The target is a DUF1993 domain-containing protein from Pseudomonadota.

Target sequence: MPVSMYTVSIPVFMQHLNGLSGVLDKAAAWASARKVNEADLLNMRLSPDMFPLVRQVRAATDHAANAAARLSGKELLKFANDETTLAQLKDRIAKTIEFLKTVKQSEVDGTEGKEIKITFPNGNVREFTGQSLLLGNSLPNFYFHATTAYDIIRQCGVEVGKRDFMGTPPA

Starting minibinder sequence: RVSFRAQLSGKDVIITVEVKPDGSIVVRVIDERTGRELPRVASALKDGNRVRVVVALKEDTHHSVNAVVKV

Predicted starting complex, target first:
């Protein structure tokens, strides 16, 4: 049986976005209890040449939503990119999950060979198949940014672990 | 109001961390040899009497200092 493009994408994105939302819950409780400024937390980074926490979360949601949209033929989900609080980032995650829920398996399965062109912000155009986009670009980037967000939060002192990051698998 | 010595990109520097009355955190990098302030990229957060700071020179963000200081 061939692997379902849907099964390896949409439920995976939703599982880890739910996990990331839970990590942000713990970060918010931690910041409130210790009177840590949320804006300063959102601006924290692992290194000065890496994205701050707020952009790590934005990038993770974008890689999930954009992959789903491009595979299924839906319009890209757009955000204002103006979050300044953990609650606003959780709202972004929730909206991303709701968008993912609109994507049907029949719209994604069979897209392995679909031709997809992406124009990046620097003007470069890259061509993908549905499979190469998902497996070679979207999933690796999604995990990179979601993990980096988790790592920033943990490095700052929030009590989170791998279980929080992994989320709850579907029953 | 805390200063400490460090090395960034081969330069000896004094890193200063000041928590302003409004709660904002100002991080400065001073070239120890010249006394001049150097452009920098910094992130900081205060947790109790400690400040976590991540800082590099703007010209070379690949080399950084990550420190926790008491204020």
């Amino acid at each position: 049986m061939p692997v379902s493009m849907y099964t390896v994408s949409i439920p995976v994105f939703m599982q880890h976005l739910n996990g990331l939302s839970g990590v942000l819950d713990k970060a918010a409780a931690w910041a409130s209890a210790r009177k840590v400024n949320e804006a300063d937390l959102l601006n924290m980074r692992l290194s000065p040449d890496m994205f701050p926490l707020v952009r790590q979360v934005r990038a993770a949601t974008d890689h999930a939503a954009n992959a789903a949209a491009r595979l299924s033929g839906k319009e890209l989900l757009k955000f204002a990119n103006d979050e300044t609080t953990l609650a606003q980032l959780k709202d972004r995650i929730a909206k991303t999950i709701e968008f993912l829920k609109t994507v049907k398996q029949s719209e994604v399965d069979g897209t392995e060979g679909k031709e997809i062109k992406i124009t990046f912000p620097n003007g470069n155009v890259r061509e993908f198949t549905g499979q190469s986009l998902l497996l070679g670009n979207s999933l690796p980037n999604f995990y990179f940014h979601a993990t980096t967000a988790y790592d920033i939060i943990r490095q700052c002192g929030v009590e989170v672990g791998k279980r929080d990051f992994m989320g709850t698998p579907p029953a | 109001r805390v200063s400490f010595r460090a090395q960034l990109s081969g330069k000896d520097v004094i890193i200063t961390v000041e928590v302003k009355p409004d709660g904002s955190i100002v991080v400065r990098v001073i070239d120890e040899r010249t006394g001049r302030e150097l452009p920098r990229v910094a992130s900081a957060l205060k947790d109790g009497n400690r400040v976590r700071v991540v800082v590099a020179l703007k010209e070379d963000t690949h080399h950084s200092v990550n420190a926790v200081v008491k204020v």

All structures and binding effects described here come from computation, and none has been measured.

The first candidate combines A56->L and S64->R in the binder and is predicted to be strongly deleterious. In the starting design, A56 on strand 5 and S64 in a loop both rest against target P48. The candidate has no reliably modelled binding mode. Crowding around the proline is plausible, but the two effects cannot be separated. The starting design remains the parent, the design on which each candidate is built and against which it is compared.

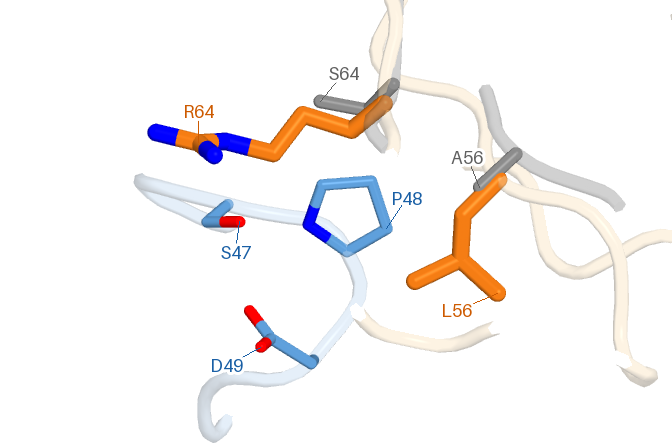
A56->L and S64->R near target S47, P48 and D49, with old side chains in gray, new ones in orange and target residues in blue. These views use one predicted model apiece and draw its polar contacts as dashes; the text counts only contacts that most of the models share.

D47->V, on binder strand 4, is predicted to be neutral. The aspartate forms a salt bridge with target R34 and touches V36. Valine gives up the charge pairing but lies against target W30, R34 and V36, while binder R52 gains contact with target M44. Nonpolar contact may compensate for the lost salt bridge. The parent is unchanged.

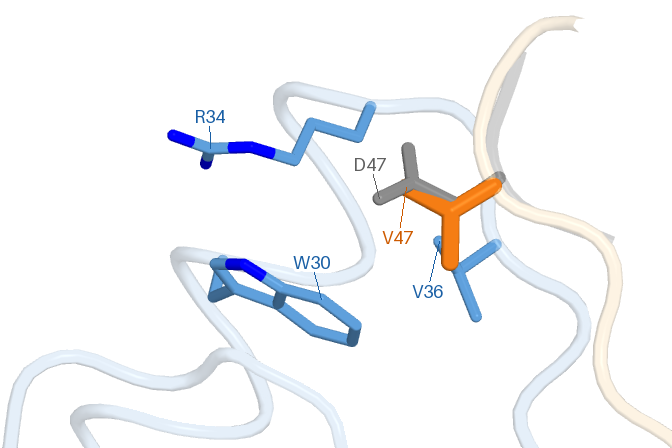
D47->V with target W30, R34 and V36.

With I25->R and A44->P, predicted affinity is much lower. In the parent, binder I25 on strand 3 only grazes target D40, and A44 on strand 4 grazes target D40 and M44. No dependable complex emerges for the candidate. Proline lacks the amide hydrogen used in strand pairing and could disturb the sheet, although the arginine may also contribute. Neither replacement is kept.

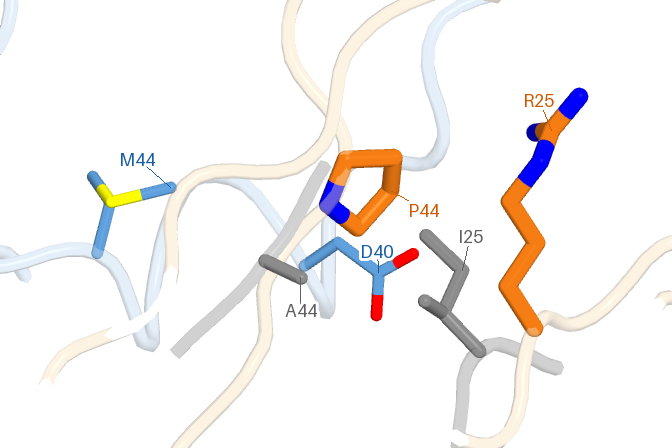
I25->R and A44->P, overlaid on the parent's pose, near target D40 and M44.

The pair S43->I and R52->K is expected to reduce affinity sharply. Binder S43, on strand 4, hydrogen-bonds to the backbone of target N43 and touches M44. Binder R52, on strand 5, hydrogen-bonds to the backbone of target Q155 and lies against C156. The candidate cannot be placed on the target with confidence. Isoleucine has no hydroxyl, and lysine keeps the charge without arginine's reach, so either hydrogen bond could be at stake. The parent stands.

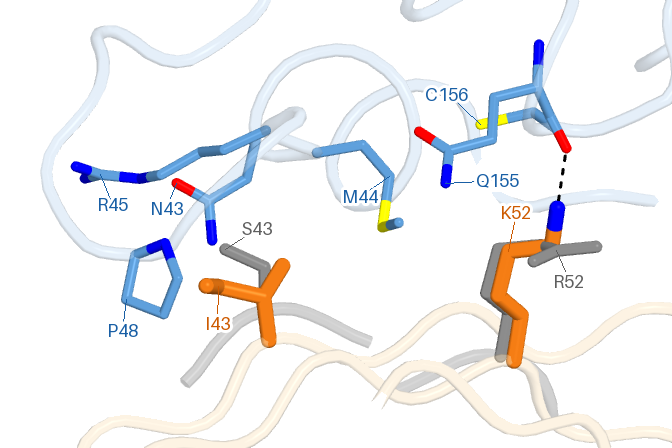
S43->I and R52->K with target N43, M44, R45, P48, Q155 and C156.

R52->Y scores far below the parent in predicted binding. Tyrosine still contacts target C156 but makes no hydrogen bond to the Q155 backbone, and binder T61 loses contact with target P48. This single replacement suggests that position 52 depends on arginine's long, flexible hydrogen-bond donor, and the arginine is retained.

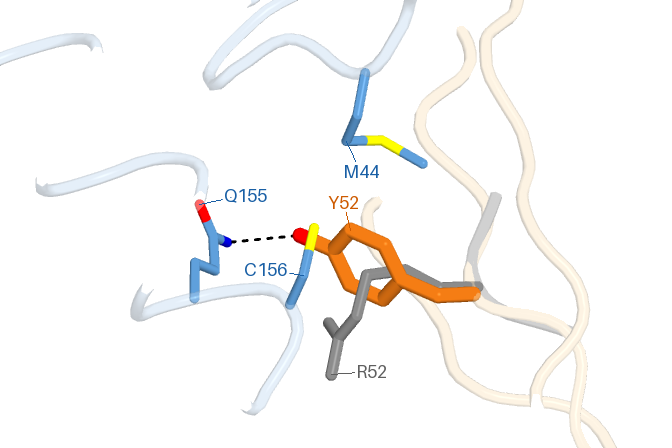
R52->Y with target M44, Q155 and C156.

Together, L45->V and K46->F on strand 4 are predicted to be harmful. Binder L45 covers target V36, D40 and M44, whereas the shorter valine keeps D40 and M44 but trades V36 for L41. Position 46 only brushes target V36 with either side chain. Binder D47 also shifts from target V36 to W30, and binder T61 loses target D49. Poorer coverage of the nonpolar patch may be responsible, but the phenylalanine cannot be excluded. Both are dropped.

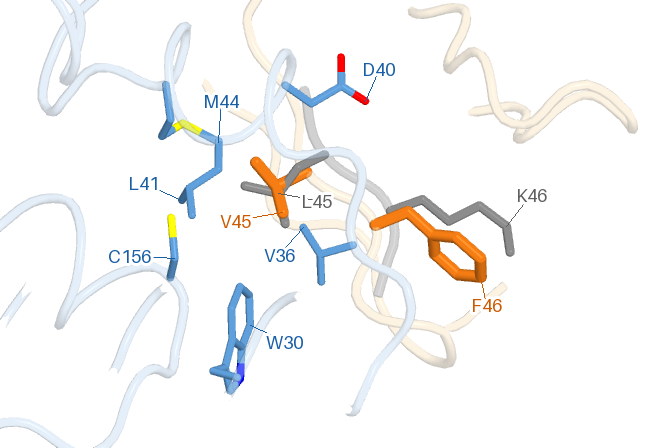
L45->V and K46->F with target W30, V36, D40, L41, M44 and C156.

R1->K and H62->R, both in binder loops, are together predicted to be beneficial. Position 1 has no persistent target contact before or after, and position 62 remains at the fringe of target D49. Arginine could offer a favorable charge near that aspartate, but the contacts do not explain the gain or assign it to either replacement. This candidate becomes the parent.

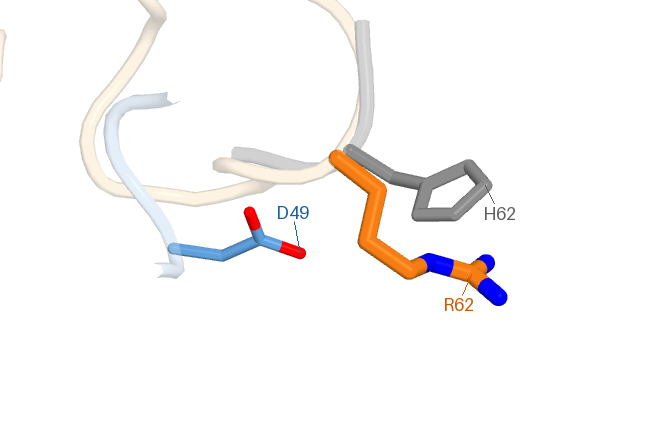
H62->R near target D49.

Predicted affinity is lower with I25->D and K46->L. Where binder I25 lightly touches target D40, aspartate brings a like charge close to it. Position 46 stays marginal to target V36. Binder S43 gains a hydrogen bond to target R45 and binder R52 reaches target M44, but binder L45 loses M44 and R52 loses target C156. Charge repulsion is a reasonable, unisolated explanation. The parent is retained.

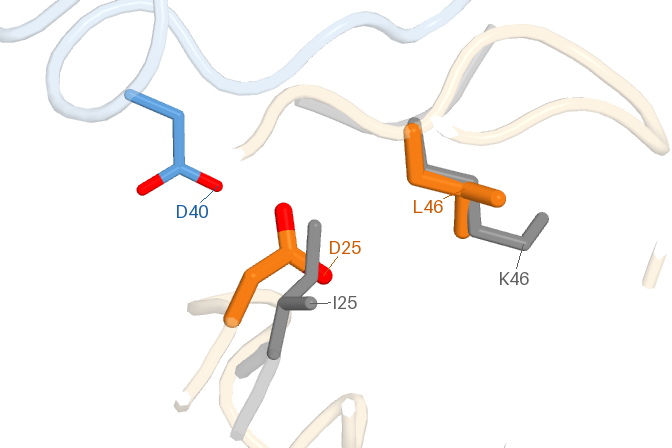
I25->D and K46->L, with target D40.

The loop replacements T61->M and S64->Y are predicted to be harmless. Methionine preserves the threonine's contacts with target P48 and D49, and tyrosine adds target S47 to the serine's contact with P48. These positions appear to have room for larger side chains, but the pair offers no clear advantage and is not adopted.

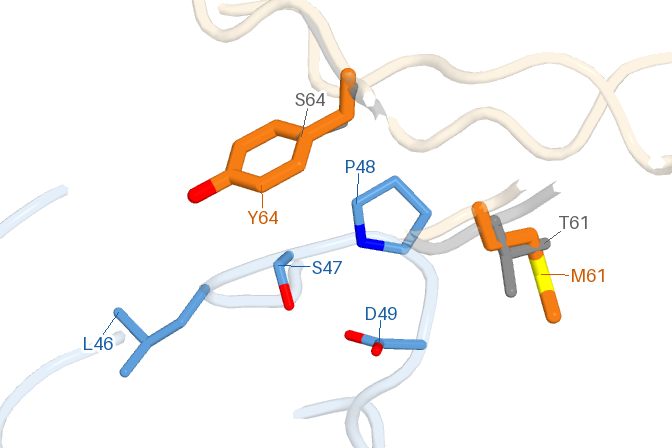
T61->M and S64->Y with target L46, S47, P48 and D49.

A42->P with D47->Y, both on strand 4, is expected to reduce affinity substantially. Position 42 loses its slight contact with target N43. Tyrosine gives up the salt bridge to target R34 and only skims R34 and V36, and binder S43 loses its hydrogen bond to the target N43 backbone. Binder L45 newly touches target W30, binder R52 reaches target M44, and binder N66 hydrogen-bonds to target Q155, without offsetting the loss. Proline may distort the strand beside S43, or tyrosine may fit poorly. Neither is carried forward.

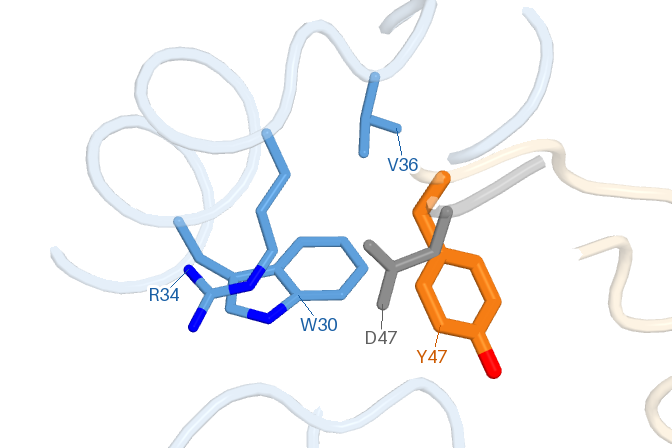
D47->Y with target W30, R34 and V36.

A56->G, on strand 5, is expected to enhance affinity. Removing the methyl group leaves only slight contact with target P48, while binder T61 gains a backbone-to-backbone hydrogen bond with target D49. The extra room plausibly lets the binder loop settle against the target loop. This candidate becomes the parent, carrying K1, G56 and R62.

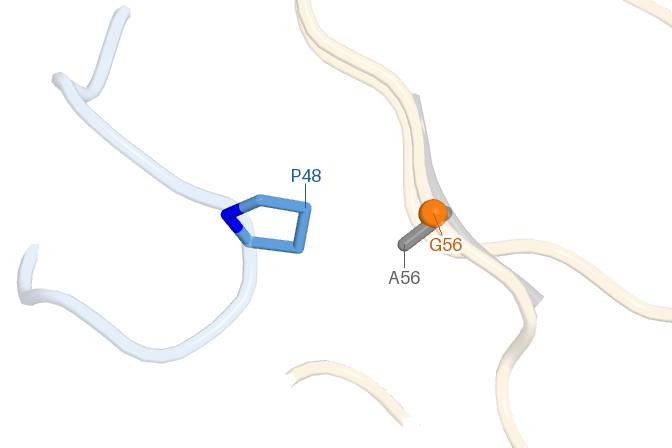
A56->G beside target P48.

A44->P alone is predicted to be deleterious. Like alanine, proline makes only glancing contact with target D40 and M44, but binder R52 shifts from target C156 to M44. A small change in strand 4 geometry may be passed on to the neighboring strand. The proline is thus unfavorable even without I25->R, and alanine stays.

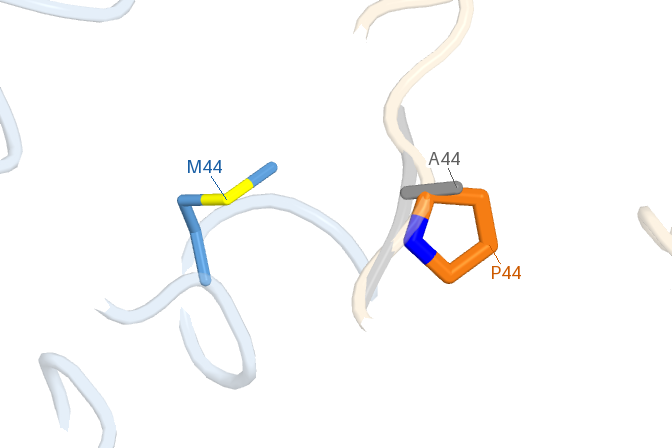
A44->P near target M44.

S24->T and V65->A leave predicted affinity about the same. Neither position, on binder strands 3 and 6 respectively, makes lasting contact with the target before or after. Binder R52 gains contact with target M44, to no evident benefit, and the parent is kept.

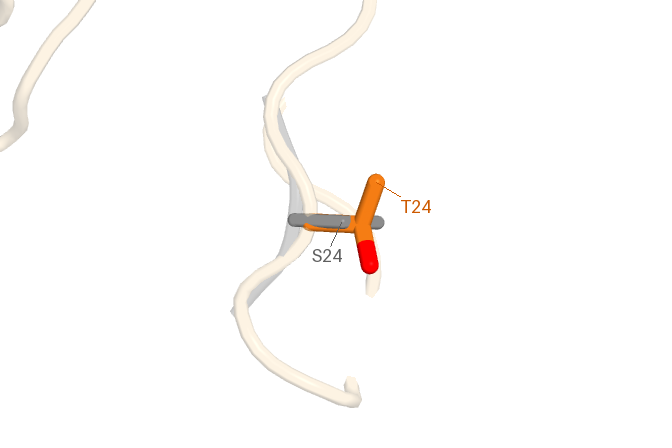
S24->T, with no target residue close enough to be drawn.

By itself, S24->T is predicted to be neutral. Serine and threonine are both small and polar, and neither engages the target from this position. The replacement is not retained.

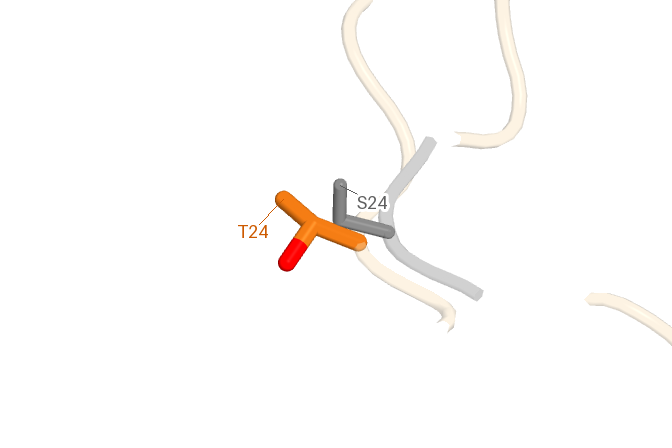
S24->T as a single replacement, with no target residue within drawing range.

D12->N and R40->P score level with the parent in predicted binding. These residues, on binder strands 2 and 4, have no stable target contact in either design. Proline appears tolerated at position 40, perhaps because it precedes the stretch of strand that meets the target. The parent is unchanged.

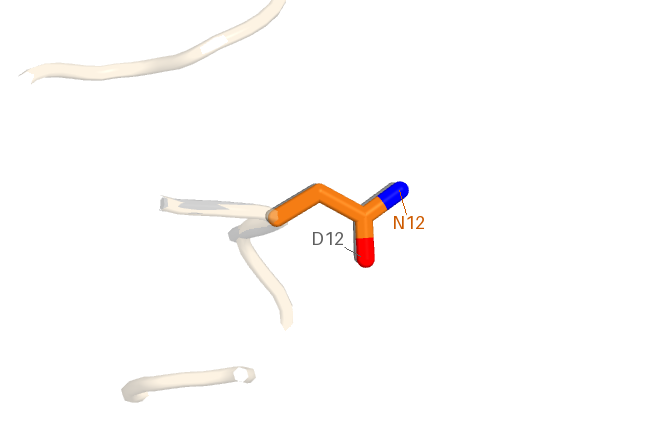
D12->N, with no target residue near enough to be shown.

The combination of A44->L and D47->E is predicted to be very harmful. Leucine, like alanine, only grazes target D40 and M44, and glutamate preserves the salt bridge to target R34 and the contact with V36. Binder L45 gains target W30 and binder R52 gains target M44, but the backbone hydrogen bond between binder T61 and target D49 disappears. The longer side chains may shift the binder, though the local contacts do not account for so large a loss. Both are discarded.

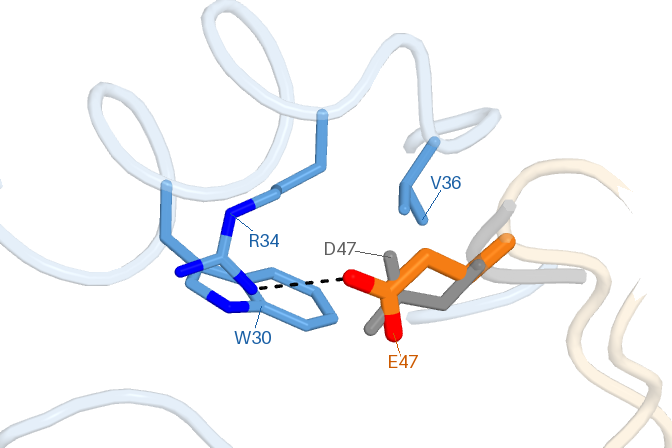
D47->E with target W30, R34 and V36.

For G56->L, predicted affinity is far lower. Leucine presses against target P48, which glycine hardly reaches, but binder V41 loses P48, binder V54 loses target M44, and binder R52 exchanges target C156 for M44. The bulky side chain probably holds the sheet away from the target, consistent with the earlier candidate containing L56. Glycine is kept.

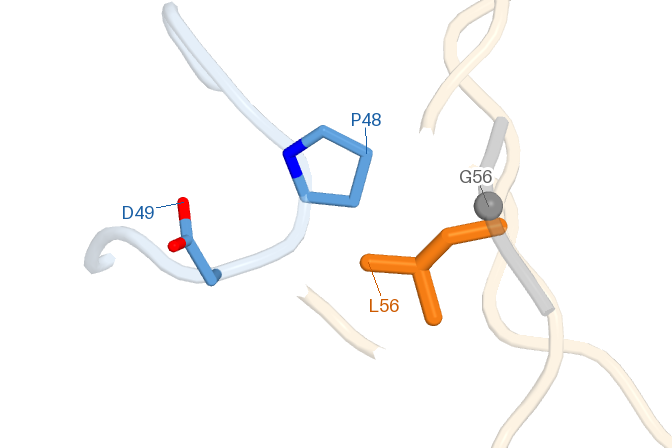
G56->L with target P48 and D49.

The best design carries R1->K, A56->G and H62->R. It scores far above the starting design in predicted binding, and its interface is modelled with confidence.

Final sequence: KVSFRAQLSGKDVIITVEVKPDGSIVVRVIDERTGRELPRVASALKDGNRVRVVVGLKEDTRHSVNAVVKV

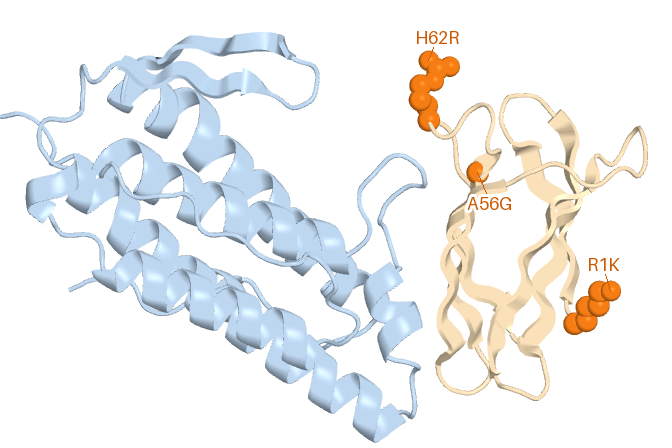
The final complex, with the target in pale blue, the binder in pale orange and side chains that differ from the start as orange spheres.

The predictions favor a binder whose strands 4 and 5 lie close against the target surface from V36 to D49. Binder V41, V54, T61 and S64 surround target P48, and position 56 does best as glycine, which appears to permit the backbone hydrogen bond from binder T61 to target D49. A leucine at binder position 45 spans target V36, D40, L41, M44 and C156. Arginine at 52 and serine at 43 supply hydrogen bonds to the target backbone at Q155 and N43, although only the arginine is tested alone.

Binder position 47 accepts either aspartate, paired with target R34, or a compact nonpolar valine. Positions 61 and 64 tolerate larger residues, and arginine at 62 is favored in combination with lysine at 1. The predictions argue against bulk at 56, tyrosine at 52 and proline at 44. On the weaker evidence of paired replacements, they also discourage a negative charge at 25 near target D40, a shorter side chain at 45, proline at 42, leucine at 44 and larger residues at 47.